The starting design is a 113-residue nanobody that sits against a NUDIX domain-containing protein from Bacillota, mainly through its CDR2 loop. Every structure and outcome here is computed, and none rests on a binding measurement.

Target sequence: MIRKSSALIINNNKMLVVKKKKNPTHYILPGGKIENSETPLDALKRELNEEINLNTVDNDFDFLGIFYTNSQFENSQLETYLFHLNNKKINGEIIIGREIGSYEWISLDDGQRSDLSSGITEFAIKEALKIGNKNDE

Starting binder: DVQLVESGGGLVQPGGSLRLSCAASESISDLNVMAWYRQGPGEQRELVAVILPGDEIHYADSVKGRFTISRDNAKNMVYLLMSNLRPEDTAVYYCNRGQRPPWGQGTQVTVSS

The two are predicted to dock like this:
Amino acid sequence: MIRKSSALIINNNKMLVVKKKKNPTHYILPGGKIENSETPLDALKRELNEEINLNTVDNDFDFLGIFYTNSQFENSQLETYLFHLNNKKINGEIIIGREIGSYEWISLDDGQRSDLSSGITEFAIKEALKIGNKNDE
Amino acid sequence: DVQLVESGGGLVQPGGSLRLSCAASESISDLNVMAWYRQGPGEQRELVAVILPGDEIHYADSVKGRFTISRDNAKNMVYLLMSNLRPEDTAVYYCNRGQRPPWGQGTQVTVSS
Repeated sequence: MIRKSSALIINNNKMLVVKKKKNPTHYILPGGKIENSETPLDALKRELNEEINLNTVDNDFDFLGIFYTNSQFENSQLETYLFHLNNKKINGEIIIGREIGSYEWISLDDGQRSDLSSGITEFAIKEALKIGNKNDE
Repeated sequence: DVQLVESGGGLVQPGGSLRLSCAASESISDLNVMAWYRQGPGEQRELVAVILPGDEIHYADSVKGRFTISRDNAKNMVYLLMSNLRPEDTAVYYCNRGQRPPWGQGTQVTVSS
């Protein structure tokens, strides 16, 4: 079981996804493995700083839930703690860190793309759509 | 396999309080996640409150400021203290290790005048 924290970052009905240089075939959510002694939010804050140069605090996030997938890259089950970056707007270009090869703002209709990780296709798009529905109410 | 048994539900008037209990068959100090979920009539099960690794605590927006999750490792218990209850809090409440089968029978909470 690999434990990771991931962020839904939504702007104009699009969701931010990244590709790591080590795995250029699939987009994943921003985030990463929780290290020893880190809380899930501590890990997520560290990863967002490293991957996209974003500084955050705990109150920037709402917890969405715990999701389980099989990692095609790690040959293991993933336990993902999913957070919505709710109280911080991202304007302008994303400044990617050393480990990231590229990023994309994907439409929530893009769930059929073969270059999206199982986390994106199995739960992240669904959760992002729920957030959009609440905002319309 | 950790067995989790919910109790403490009941009928309560709006504005009332209840404390739900979750008894574990094994030491809960080794568990990374302890959570309360609820399922109202005709609804899907939703997360209410969770203790994550490092005692990081989160609540659903609908219960923030009214509900408190806690754990007592010495007693192998997880609690949900519910205050200022509303009719929309009516549901079967489940204790779980983070969206992981098997689910228990739950404990019914009914908020009605």

Numbering is sequential along each chain, not by an antibody scheme. The binder's Val33, Leu47, Val50, Leu52, Pro53 and His58 cover a hydrophobic patch formed by the target's Pro40, Leu41, Phe63, Ile66, Tyr81 and Phe83. Binder Glu56 hydrogen-bonds beside this patch, while Gly98 and Arg100 in CDR3 meet target Tyr68. Framework Asp61 lies near the like-charged target Asp62.

## Variant 1: L52P

L52P is likely to be very detrimental to binding, relative to the starting design. Leu52, in CDR2, rests against target Pro40, Phe63 and Tyr81, whereas the proline variant cannot be placed reliably on the target. Proline has less reach and constrains the backbone, and either could spoil the fit.

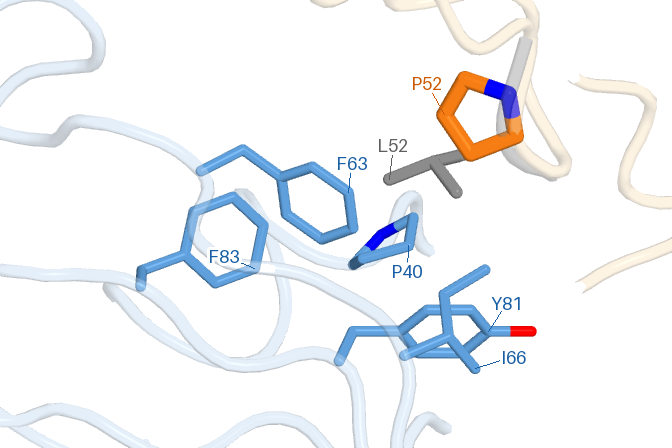
L52P overlaid on the earlier pose near target Pro40, Phe63 and Tyr81, with the old side chain gray, the new one orange and target residues blue. Here and below, any dashes link polar atoms that lie close in one sampled model; the text follows the consensus of the predictions, so the two can differ.

## Variant 2: L31D

The L31D variant shows improved predicted binding. Leu31, in CDR1, has no consistent contact, while Asp31 makes a backbone hydrogen bond to target Arg3. An acidic residue plausibly suits this positively charged neighbor and helps the loop settle. L31D enters the parent sequence, the best design so far, in which Leu52 now also touches target Ile66.

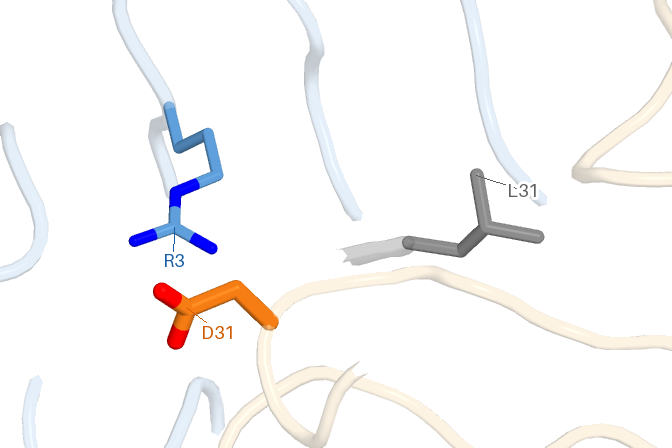
L31D near target Arg3, with the old binder overlaid on the new pose.

## Variant 3: E56P

E56P is predicted to weaken binding greatly. Glu56, in CDR2, hydrogen-bonds to target Thr39 and the backbone of Leu41, and lies along both residues and Pro40. Proline cannot reproduce the glutamate's polar contacts, which may be why no dependable binding arrangement emerges.

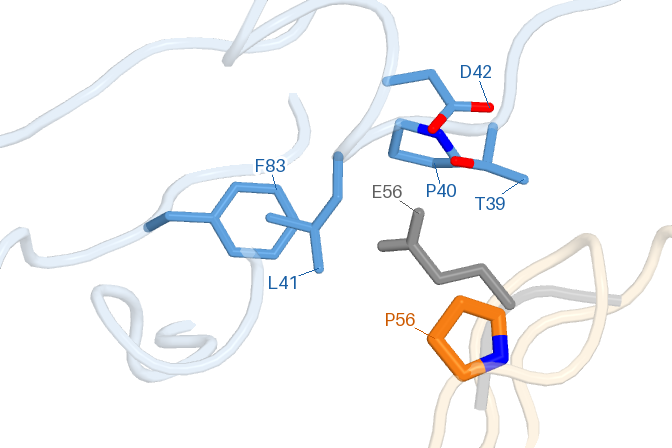
E56P with target Thr39, Pro40 and Leu41.

## Variant 4: L52Y

Carrying L52Y, the modelled complex appears far less stable than that of the parent sequence. Leu52 nestles among target Pro40, Phe63, Ile66 and Tyr81, but with tyrosine the binder's position becomes uncertain. A rigid ring tipped with a hydroxyl is probably too bulky or too polar for this space.

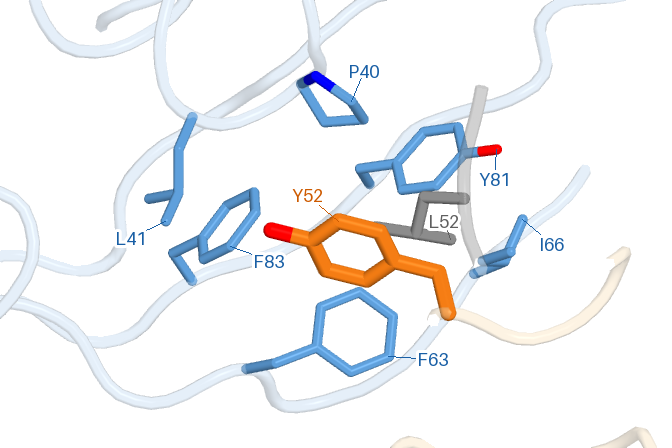
L52Y among target Pro40, Phe63, Ile66 and Tyr81.

## Variant 5: L52I

With L52I, the binder is expected to hold the target much more loosely. Leucine's four contacts again give way to an unresolved placement. Isoleucine matches leucine in size and hydrophobicity but branches closer to the backbone. Together with proline and tyrosine, it suggests that this site selects for shape.

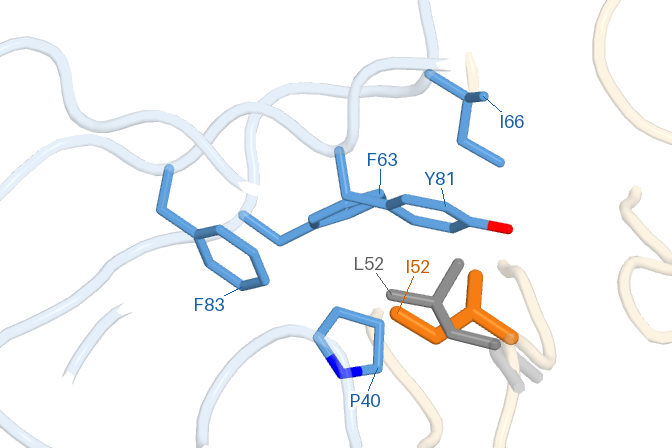
L52I among target Pro40, Phe63, Ile66 and Tyr81.

## Variant 6: E56L

E56L is likely to harm binding severely compared with the parent sequence. Leucine offers a nonpolar surface but no side-chain hydrogen bonds to target Thr39 or Leu41, and the variant has no trustworthy docked structure. Since leucine lacks proline's backbone constraint, lost polar contacts look like the common cause.

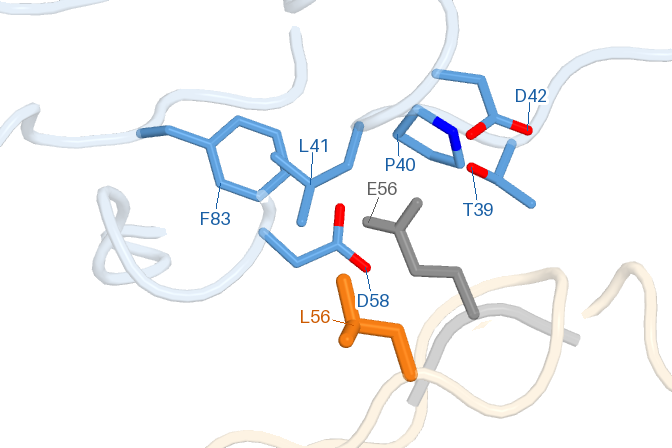
E56L beside target Thr39, Pro40 and Leu41.

## Variant 7: G54L

The G54L variant shows stronger binding in the predictions. Gly54, in CDR2, only grazes target Thr39, whereas Leu54 reaches Ser37 and Glu38 in the same target loop. Binder Lys64 also gains a salt bridge to target Asp62, so the benefit may come from both the added surface and a small repositioning. G54L joins the parent sequence.

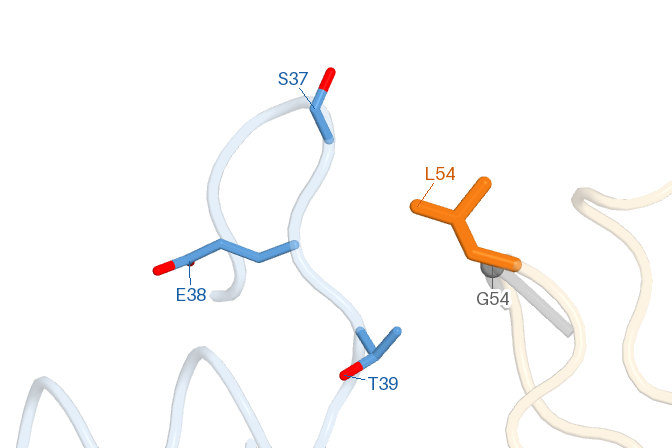
G54L with target Ser37, Glu38 and Thr39.

## Variant 8: Q99N

The predicted effect of Q99N is to strengthen binding. Gln99, in CDR3, merely brushes target Ile66 and Tyr68, while Asn99 hydrogen-bonds to the Ile66 backbone. Being one methylene shorter probably puts the amide in the right place. The gain comes even though binder His58 loses contact with target Leu41 and the Lys64 salt bridge disappears. Q99N is carried forward.

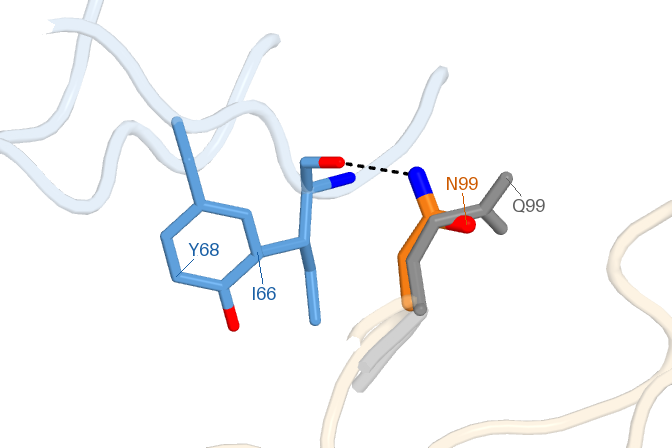
Q99N beside target Ile66 and Tyr68.

## Variant 9: G98L

With G98L, the computed complex looks much less stable than that of the parent sequence. Gly98, in CDR3, makes a backbone hydrogen bond to target Tyr68, which Leu98 trades for nonpolar contact. Binder Val33 gains contact with target Ile66, but Leu52 loses it, and the hydrogen bonds from Asp31 and Asn99 vanish. The added side chain seems to displace the loop and disturb the wider interface.

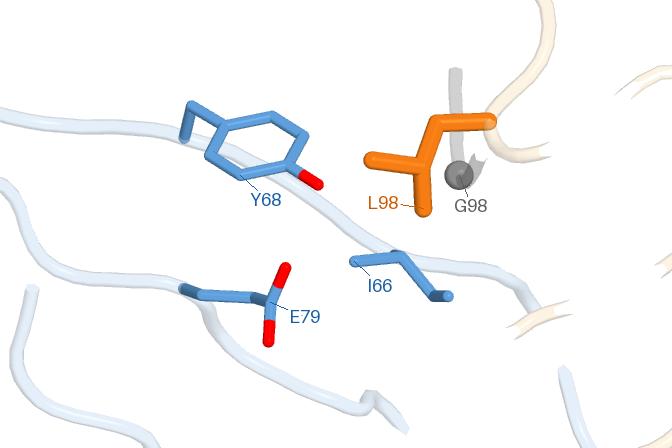
G98L near target Ile66, Tyr68 and Glu79.

## Variant 10: E56H

Once E56H is introduced, the binder is predicted to bind far more loosely. Glutamate's bonds to target Thr39 and Leu41 have no identifiable replacement, as the model does not settle on a convincing complex. Histidine can hydrogen-bond, so polarity alone seems insufficient, and the carboxylate's charge or geometry probably matters.

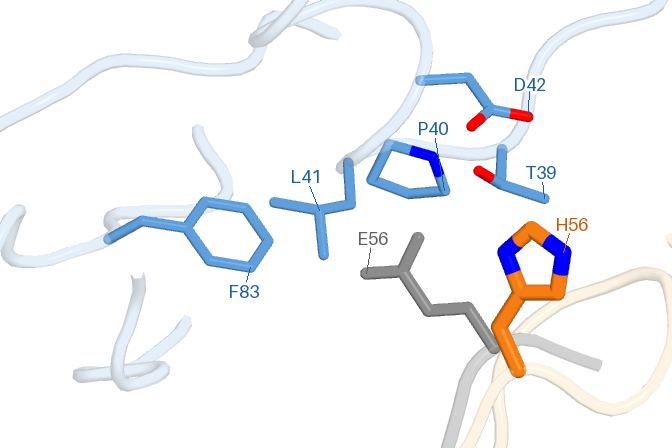
E56H overlaid on the earlier pose, near target Thr39, Pro40 and Leu41.

## Variant 11: P53V

P53V is likely detrimental to binding relative to the parent sequence. Pro53, in CDR2, touches target Pro40 and Tyr81, but Val53 keeps only Pro40. Binder Val33 also loses target Tyr81 and Leu52 loses Ile66, although Leu54 picks up Thr39. Proline may hold the loop in a shape that serves its neighbors.

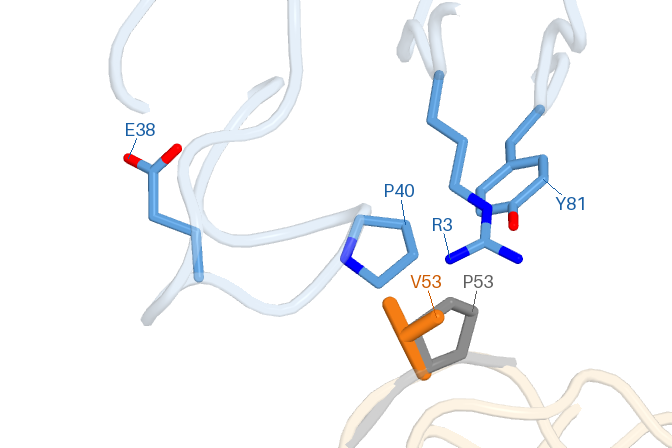
P53V with target Pro40 and Tyr81.

## Variant 12: G98M

The G98M variant shows sharply reduced predicted binding. Met98 only skims target Tyr68, and glycine's backbone hydrogen bond is gone. Binder Val33 again gains target Ile66, while Leu52 and Asn99 lose their contacts with it. Even a flexible side chain apparently prevents the close approach that glycine allows.

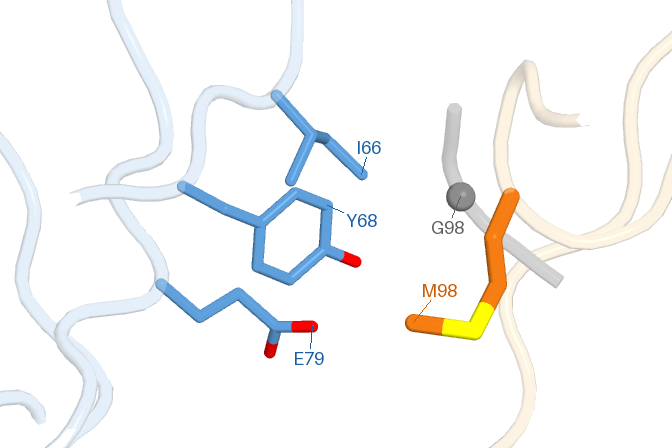
G98M near target Ile66, Tyr68 and Glu79.

## Variant 13: R100F

R100F is expected to weaken binding. Both arginine and phenylalanine lie against target Tyr68 from this CDR3 position, and binder Asp31 even gains a salt bridge to target Arg3. These contacts do not explain the decline.

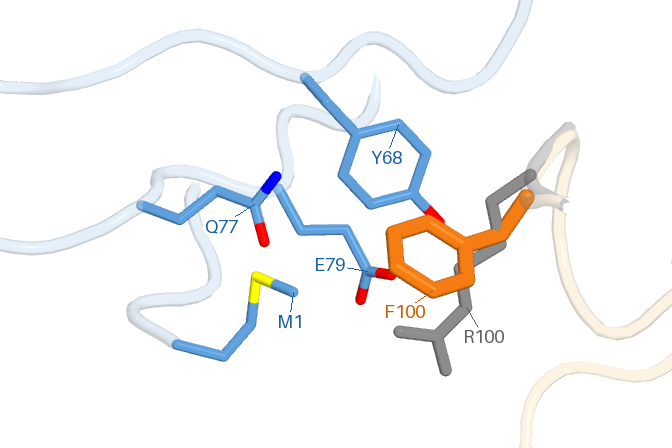
R100F with target Met1, Tyr68, Gln77 and Glu79.

## Variant 14: L54F

Carrying L54F, the modelled complex appears about as stable as that of the parent sequence. Phe54 keeps leucine's contact with target Ser37 but not with Glu38. This position seems to tolerate different large hydrophobic side chains, but the ring offers no clear advantage, so Leu54 stays.

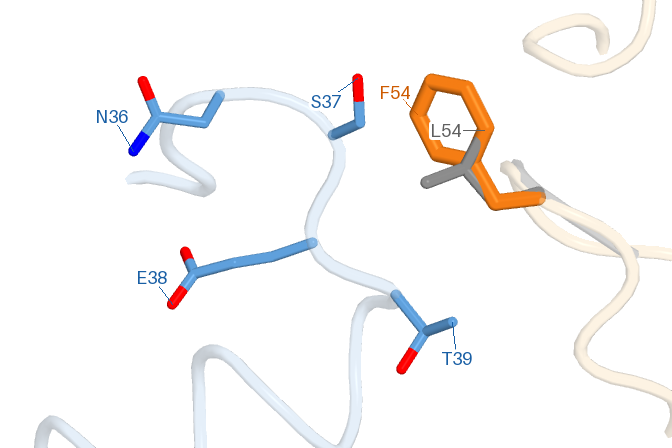
L54F beside target Ser37 and Glu38.

## Variant 15: E56L

When E56L is made in the parent sequence that now includes G54L/Q99N, the predicted binding is again much looser. This time the contacts can be read: Leu56 touches target Thr39 and Leu41 but loses Pro40 and both hydrogen bonds. Target Ile66 also exchanges binder Leu52 for Val33. Nonpolar contact appears to be a poor substitute for glutamate's bonds.

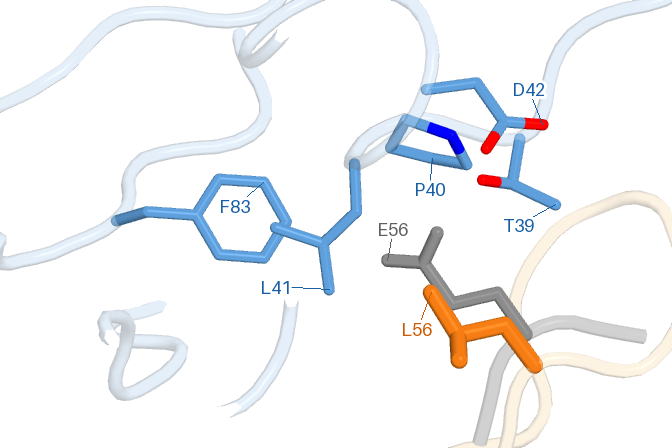
E56L with target Thr39, Pro40 and Leu41.

## What the target wants

The best design carries L31D/G54L/Q99N. It is predicted to bind far better than the starting design, with a confidently modelled interface.

Final binder: DVQLVESGGGLVQPGGSLRLSCAASESISDDNVMAWYRQGPGEQRELVAVILPLDEIHYADSVKGRFTISRDNAKNMVYLLMSNLRPEDTAVYYCNRGNRPPWGQGTQVTVSS

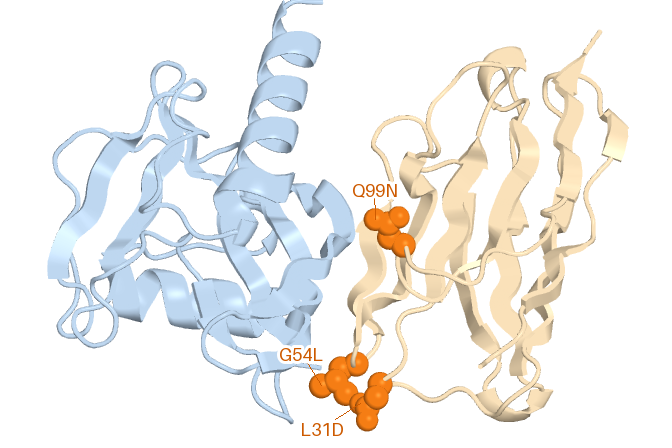
The whole final complex, with the target pale blue, the binder pale orange and the side chains that differ from the start as orange spheres.

The predictions favor a closely fitted hydrophobic center, with binder Leu52 and Pro53 against target Pro40 and Tyr81, and Leu52 also reaching Phe63 and Ile66. Binder Val33, Leu47, Val50 and His58 support this center, although no swap tests them.

Around it, the predictions favor well-placed hydrogen bonds: binder Glu56 to target Thr39 and the Leu41 backbone, Gly98 to Tyr68, Asn99 to the Ile66 backbone, and Asp31 to Arg3. Binder position 54 does well with leucine or phenylalanine against the target loop at Ser37, and position 100 does better with arginine than with phenylalanine.

The changes they most discourage are reshaping Leu52, even to isoleucine, removing the carboxylate at position 56, and putting a bulky side chain in place of Gly98. Exchanging Pro53 for valine carries a smaller but clear predicted cost.